# A minibinder for a bacterial enoyl-CoA hydratase

The target was a bacterial enoyl-CoA hydratase.

Target sequence: MSSERDREREQERAPALDPAPEPVLWEQRGHIGYIRLNRPEQLNAINRAMLDALGALIEQIGRQTRDIRVVVIEGAGRAFSAGADLKERQTMGSPEDIRQSIHRIKAVLTALEQLPQPTIAALSGLAFGGGLELALACDFRYAVRGVKLGLTEVGLGIIPGGGGTQRLPRLIGAARAKELILTARRITAEQAYELGLLSGVADDMALLHASISQLAAELLRAAPIAVYQAKLAINRGLDADLHTGMDVETAAYEVTIPTKDRQEALEAFRAKRAPHFTGE

Starting binder sequence: MFESFEFNLRIEGDEVYYELRFLVSDEDELNAESYRRYIRELRELLRYLRRRRRRARRNGYSRRVIAQLSELIRAVRRAIRFYGRLLRRALRRQ

Computed backbone of the complex, before any changes:
Amino acid sequence: MSSERDREREQERAPALDPAPEPVLWEQRGHIGYIRLNRPEQLNAINRAMLDALGALIEQIGRQTRDIRVVVIEGAGRAFSAGADLKERQTMGSPEDIRQSIHRIKAVLTALEQLPQPTIAALSGLAFGGGLELALACDFRYAVRGVKLGLTEVGLGIIPGGGGTQRLPRLIGAARAKELILTARRITAEQAYELGLLSGVADDMALLHASISQLAAELLRAAPIAVYQAKLAINRGLDADLHTGMDVETAAYEVTIPTKDRQEALEAFRAKRAPHFTGE
Amino acid sequence: MFESFEFNLRIEGDEVYYELRFLVSDEDELNAESYRRYIRELRELLRYLRRRRRRARRNGYSRRVIAQLSELIRAVRRAIRFYGRLLRRALRRQ
């Protein structure tokens, strides 16, 4: 008779670990794509390989807007991301290497922000520096209660180089952004929610995933082209004065007029049924 | 094995690791039928976890492991309540 403990250990063990060295994992379930940061032993520190993998995935996702309609970004292990890989940073011998590194992270995060699909950062663990900057490039941020967040770069003698000095004040105002950035202060998910940085705070990881799944389902019920154009209108409109922003909105609206989904919505309404959108 | 979510649990030393990921399909996931299924399956998971915790106590797992299993049980109860609220909202729309 094997002990109950032995059976429980056998039953409870994860499948044999396949130590895939891939710094980022991709999984698609239906119309939802999951990007998982996968350097958990290094708290998902962002190195060149991770940026290259993220950039490639983002490019692919942007070409597949009918098939991939919502993107969730998450971290393996106990962190979302601790930020730039400092060991890799130590290997940069020239100012030009450093400049190229900064340009690379900016380019990847800009491409993420510019995705047509809504993007959701699942902050089940800490997000610092470049890790928080990655989350700031998403449309939605949900965190587990007690998770710590911060743009901590000034404590290392540098500044946020992946958009933190720009995206954070646009979300929470300049005064609060300076308070966090200039002190390198770390805050809790609860504090971040009060500031407007987060879309929601969940009591635990199960509720985090449930909340994100509910949001994804709501996004999937809508016509994909309309969602993408509304996101575009908001983001590009906010980069301009109100008058110009109204023109951006008109152009985005025009893209929806010839769609089959717009016709389907009208027919479904007349037939008193739920619409079935195809992204055409 | 569940239709509405993936669940994985492993215990290594004094740590409990788990993953609970809800599977979302197209438009049907915002209705009462779906929420009832989620609640039913989460209740099954809850029963499994309670048995697992009892077994772990009998088999001499540490107080730290038992506490983490208890927290997971509480998290599943919170998820059941979350979907319960969504179910009530969906029924009012009918």

All structures and binding outcomes here were predicted by computation, and none was measured.

## Round 1: p.Glu27Asn

The swap p.Glu27Asn was worth a look, because it impaired predicted binding. Glu27, in a binder loop, had only grazed target Arg221, and the asparagine grazed target His31 instead. Such faint contacts did not explain the loss. The starting design remained the template, the best design so far.

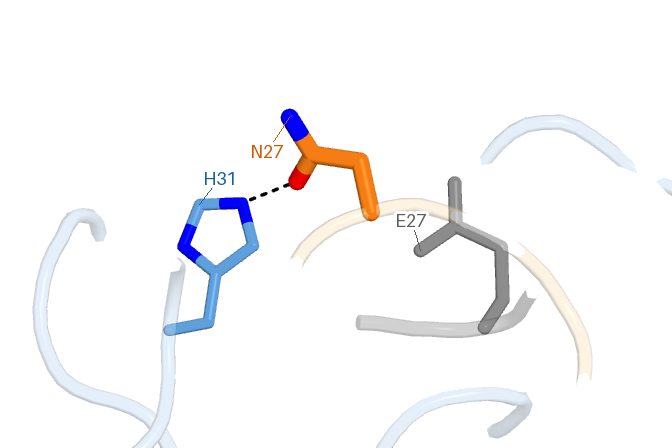
The p.Glu27Asn swap near target His31, with the old side chain gray, the new one orange and target residues blue. The close-ups each come from a single predicted structure, whose polar contacts are dashed; the text counts only contacts that most of the models share.

## Round 2: p.Leu20Val and p.Asn59Leu

Due to p.Leu20Val and p.Asn59Leu, the modelled interaction was undermined. On the binder's second strand, the shorter Val20 lost leucine's packing against target Ala206, though it made a backbone hydrogen bond to target His209. In the first helix, Asn59 had touched target Glu4 and hydrogen-bonded to Glu8 and the Arg5 backbone, whereas leucine found no lasting partner. Either swap could have been responsible, and neither was kept.

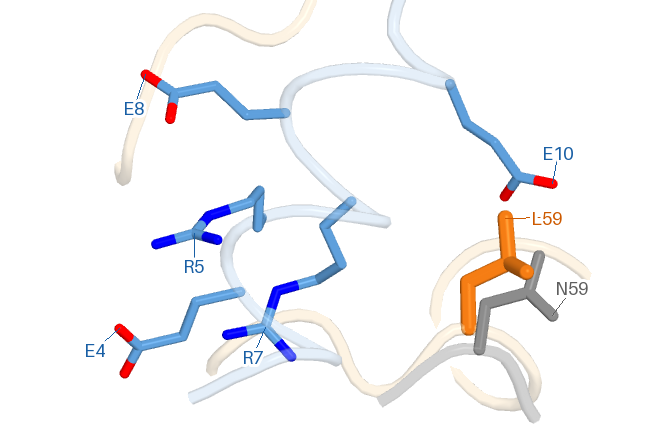
The p.Asn59Leu swap with target Glu4, Arg5 and Glu8.

## Round 3: p.Arg21Lys and p.Asn59Gly

For p.Arg21Lys with p.Asn59Gly, the prediction was a neutral change. Lysine, also long and positive, preserved the second strand's packing against target Tyr34 and its salt bridge to target Glu74. Gly59 gave up all the asparagine's contacts, which suggested that they were dispensable and that Val20 had been the likelier problem in round 2. The template stood.

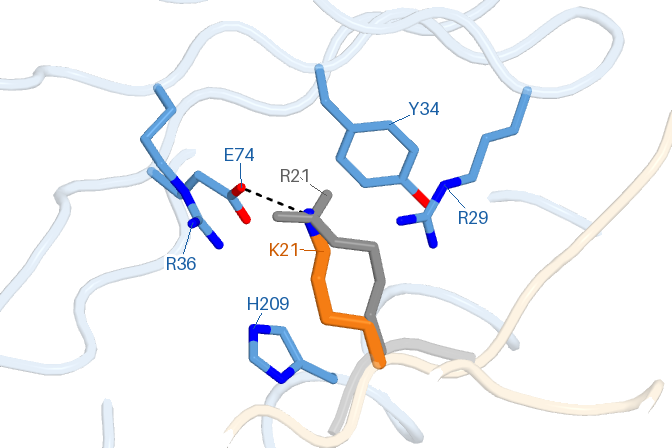
The p.Arg21Lys swap with target Tyr34, Arg36 and Glu74.

## Round 4: p.Leu20Ile and p.Leu23Asp

The variant with p.Leu20Ile and p.Leu23Asp gained predicted strength over the template. Isoleucine, unlike valine, still packed against target Ala206. In the loop after the strand, Asp23 replaced a hydrophobic contact with a salt bridge to target Arg29, a natural partner for a carboxylate. Binder Tyr18 also gained a hydrogen bond to the backbone of target Ala206. The salt bridge was a plausible source of the gain, but neither swap was tested alone. Both entered the template.

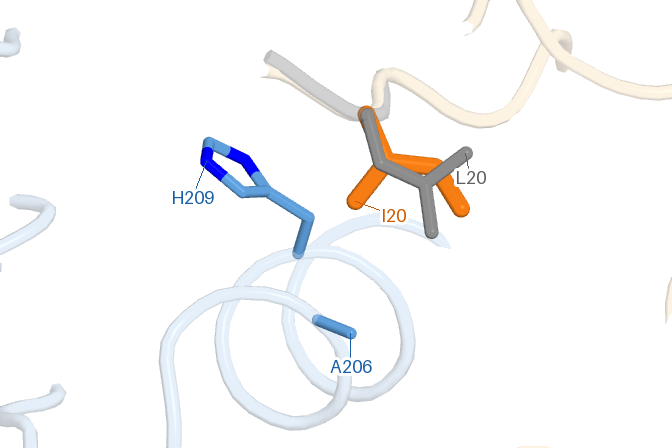
The p.Leu20Ile swap with target Ala206 and His209.

## Round 5: p.Tyr61Glu

The swap p.Tyr61Glu was of interest because it barely moved predicted binding. Tyr61, in a binder loop, had rested against target Arg5, but glutamate formed no stable contact despite its complementary charge. Binder Tyr18 also lost its new hydrogen bond. Neither contact seemed essential, and the template was unchanged.

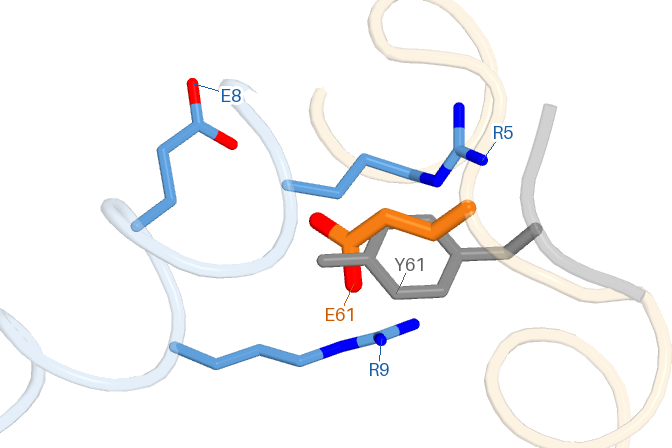
The p.Tyr61Glu swap with target Arg5, Glu8 and Arg9.

## Round 6: p.Ala75Thr

Due to p.Ala75Thr, the computed interaction was severely undermined. Both residues, in the binder's second helix, packed against target Asp204. With threonine, however, binder Tyr18 lost its hold on target Met205 and Ala206, and binder Arg21 lost a salt bridge to target Glu27. The larger, branched side chain may have crowded a close fit and disturbed contacts farther away. Alanine stayed.

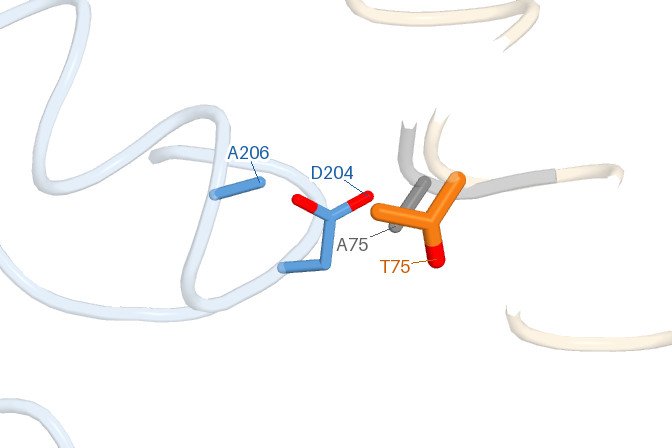
The p.Ala75Thr swap with target Asp204 and Ala206.

## Round 7: p.Tyr61Thr and p.Ala75Ser

Taken together, p.Tyr61Thr and p.Ala75Ser were a predicted setback. Thr61 lost the contact with target Arg5, while Ser75 hydrogen-bonded to target Asp204. Binder Tyr18 again let go of target Met205 and Ala206, and binder Glu6 stopped packing against target Arg29. Since losing Tyr61 had been tolerated earlier, suspicion fell on serine: even an added hydroxyl may have been too much at position 75. Both swaps were dropped.

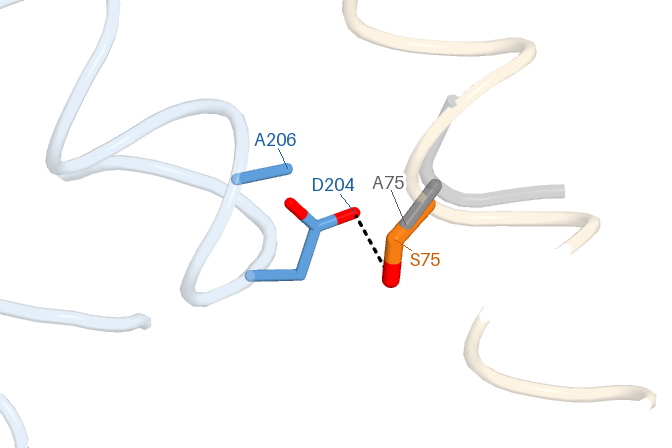
The p.Ala75Ser swap with target Asp204 and Ala206.

## Round 8: p.Arg10Phe and p.Arg21Tyr

The variant with p.Arg10Phe and p.Arg21Tyr lost predicted strength against the template. On the binder's first strand, Arg10 had touched target Glu12, but phenylalanine made no regular contact, and binder Arg52 lost its salt bridge to that glutamate. Tyr21 traded salt bridges with target Glu27 and Glu74 for hydrogen bonds to Arg36 and Glu74, lying against Arg29, Tyr34 and His209. Binder Ile20 and Phe22 gained contacts too, yet the pair was not retained.

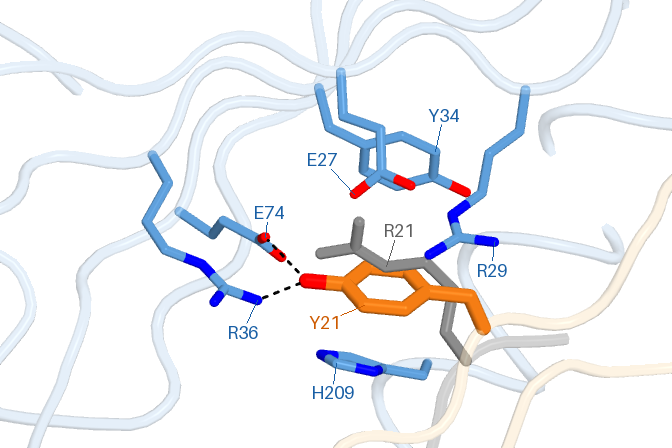
The p.Arg21Tyr swap with target Glu27, Arg29, Tyr34, Arg36, Glu74 and His209.

## Round 9: p.Glu15Arg and p.Glu27Gly

The pair p.Glu15Arg and p.Glu27Gly deserved attention because it improved predicted binding. Position 15, on the binder's second strand, had no persistent target contact before or after. In the loop, Glu27 had none in this template, and glycine just brushed target Ala217, Leu220 and Arg221. Glycine's flexibility or the less negative overall charge might have helped, but the contacts gave no clear explanation. Both swaps joined the template.

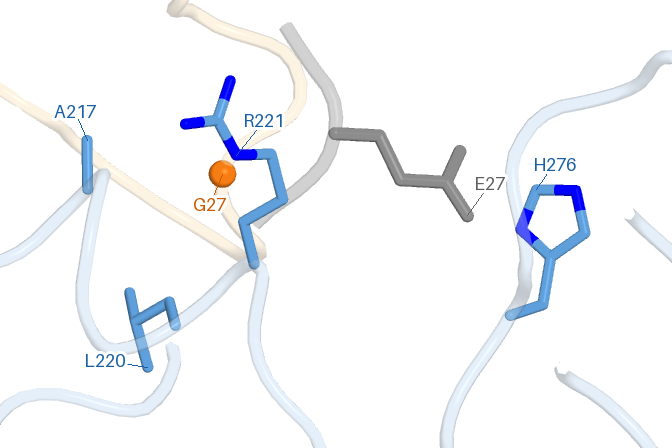
The p.Glu27Gly swap with target Ala217, Leu220 and Arg221.

## Round 10: p.Arg21Tyr

With p.Arg21Tyr alone, the modelled interaction was essentially undisturbed. Tyrosine again lay against target Arg29, Tyr34 and His209 and hydrogen-bonded to Arg36 and Glu74. These contacts, and the removal of a positive charge beside two target arginines, apparently offset the lost salt bridges. This pointed to Phe10 as the liability in round 8, although the template had since changed. Arg21 stayed.

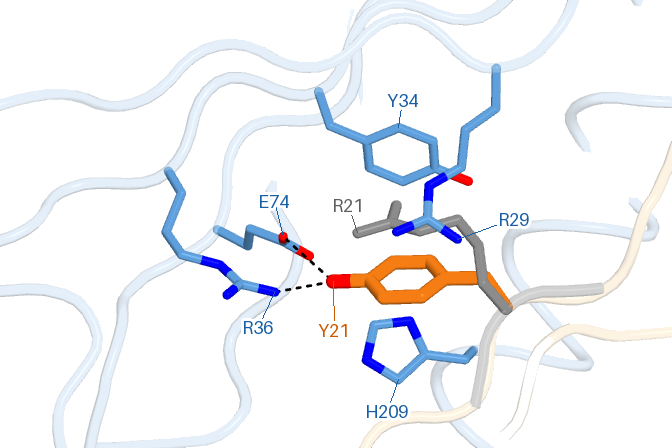
The p.Arg21Tyr swap with target Arg29, Tyr34, Arg36, Glu74 and His209.

## Round 11: p.Arg21Ile

In summary, p.Arg21Ile was a major predicted setback. Isoleucine touched only target Arg29, losing the packing against Tyr34 and the salt bridges to target Glu27 and Glu74. The binder shifted on the target, and its Tyr18 lost the hydrogen bond to Ala206. Arginine, lysine and tyrosine had all reached Tyr34 and offered Glu74 a polar tip, so a short, nonpolar side chain probably lacked both the reach and the chemistry. The swap was discarded.

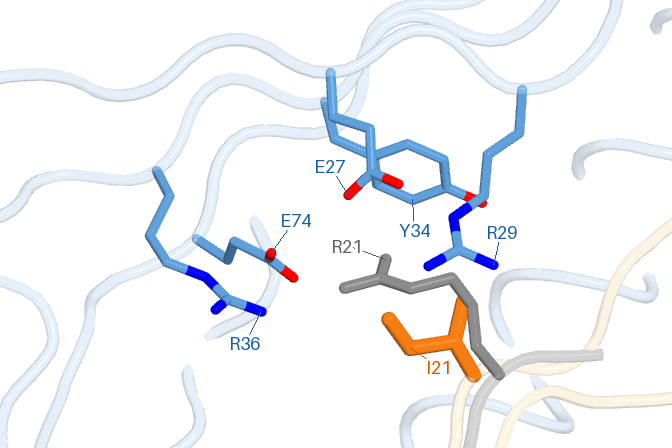
The p.Arg21Ile swap with target Glu27, Arg29, Tyr34, Arg36 and Glu74.

## Round 12: p.Asp26Pro

The p.Asp26Pro variant lost computed strength against the template. Asp26, in a binder loop, had lightly touched target His31, Leu220 and Arg221, while proline touched only His31. Binder Asn59 regained a backbone hydrogen bond to target Arg5. Proline may have constrained the loop or removed a useful charge near Arg221, but the contacts were too slight to decide. Aspartate was retained.

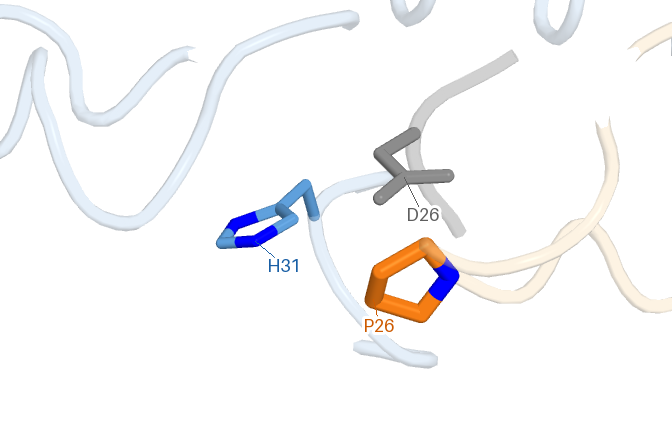
The p.Asp26Pro swap near target His31.

## Round 13: p.Glu19Asp and p.Gly27Ala

The pair p.Glu19Asp and p.Gly27Ala merited a look because it impaired predicted binding. On the binder's second strand, the shorter Asp19 kept the salt bridge to target Arg36 and no longer sat near the like charge of target Glu74. Ala27 packed against target Arg221, where glycine had brushed three residues. Neither change looked harmful from its contacts, so the cause remained unclear. The template stood.

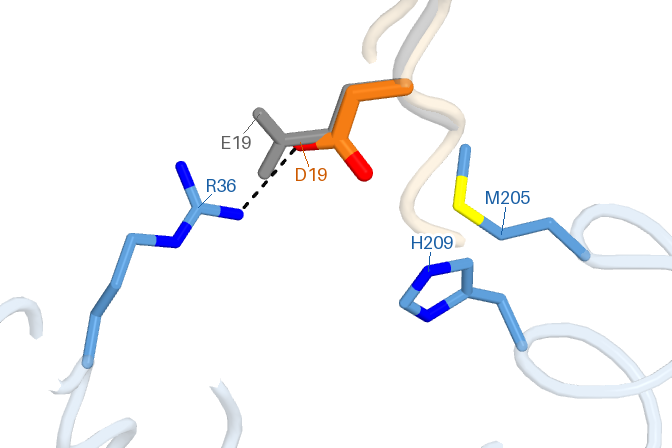
The p.Glu19Asp swap with target Arg36, Met205 and His209.

## Round 14: p.Ala79Val

Due to p.Ala79Val, the predicted interaction was reinforced. Ala79, in the binder's second helix, had scarcely reached target Leu207, whereas valine packed against both Ala206 and Leu207. Binder Tyr18 gained packing against target Ala206, and binder Phe82 against target Ser211. Two extra methyl groups apparently filled a hydrophobic gap, only one helical turn from position 75, where added bulk had fared badly. Valine entered the template.

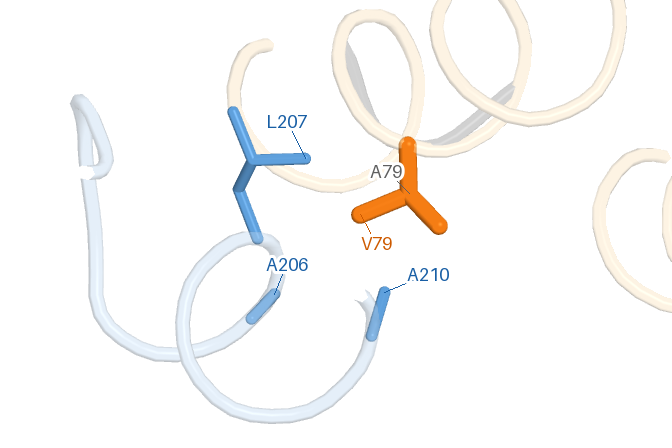
The p.Ala79Val swap with target Ala206, Leu207 and Ala210.

## The resulting design

The best design came from round 14 and carried p.Glu15Arg, p.Leu20Ile, p.Leu23Asp, p.Glu27Gly and p.Ala79Val. It was predicted to bind far better than the starting design, with a confidently modelled interface.

Final binder sequence: MFESFEFNLRIEGDRVYYEIRFDVSDGDELNAESYRRYIRELRELLRYLRRRRRRARRNGYSRRVIAQLSELIRAVRRVIRFYGRLLRRALRRQ

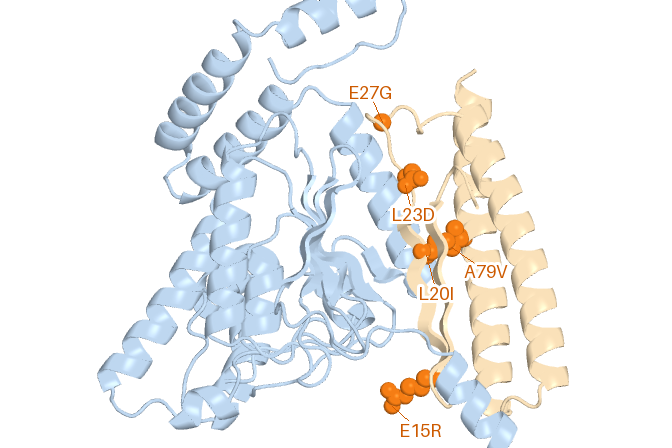
The whole final complex, with the target pale blue, the binder pale orange and side chains that differ from the start as orange spheres.

## What this target wants from a binder

The predictions favored hydrophobic cover along the target helix from Met205 to Arg221. Binder Tyr18, Ile20, Phe22, Val24, Leu30, Val79, Phe82, Tyr83 and Leu86 supplied it, and Tyr35 added a hydrogen bond to target Gln214. Of these, only positions 20 and 79 were varied: valine beat alanine at 79, while 20 seemed to need leucine or isoleucine. Beside target Asp204, which paired with binder Arg78, the models preferred alanine at position 75.

On the target's strands, the predictions favored polar partners: binder Glu6 and Asp23 for Arg29, and Glu19 for Arg36. Binder position 21 suited a long side chain with a polar tip, whether arginine, lysine or tyrosine, that could reach target Tyr34 and Glu74. Arg15 and Gly27 were favored as a pair, while the contacts of binder positions 59 and 61 appeared optional.

The predictions argued most strongly against threonine at binder position 75 and isoleucine at 21. They also disfavored proline at 26 and asparagine at 27 and, on evidence from paired swaps only, serine at 75, valine at 20 and phenylalanine at 10.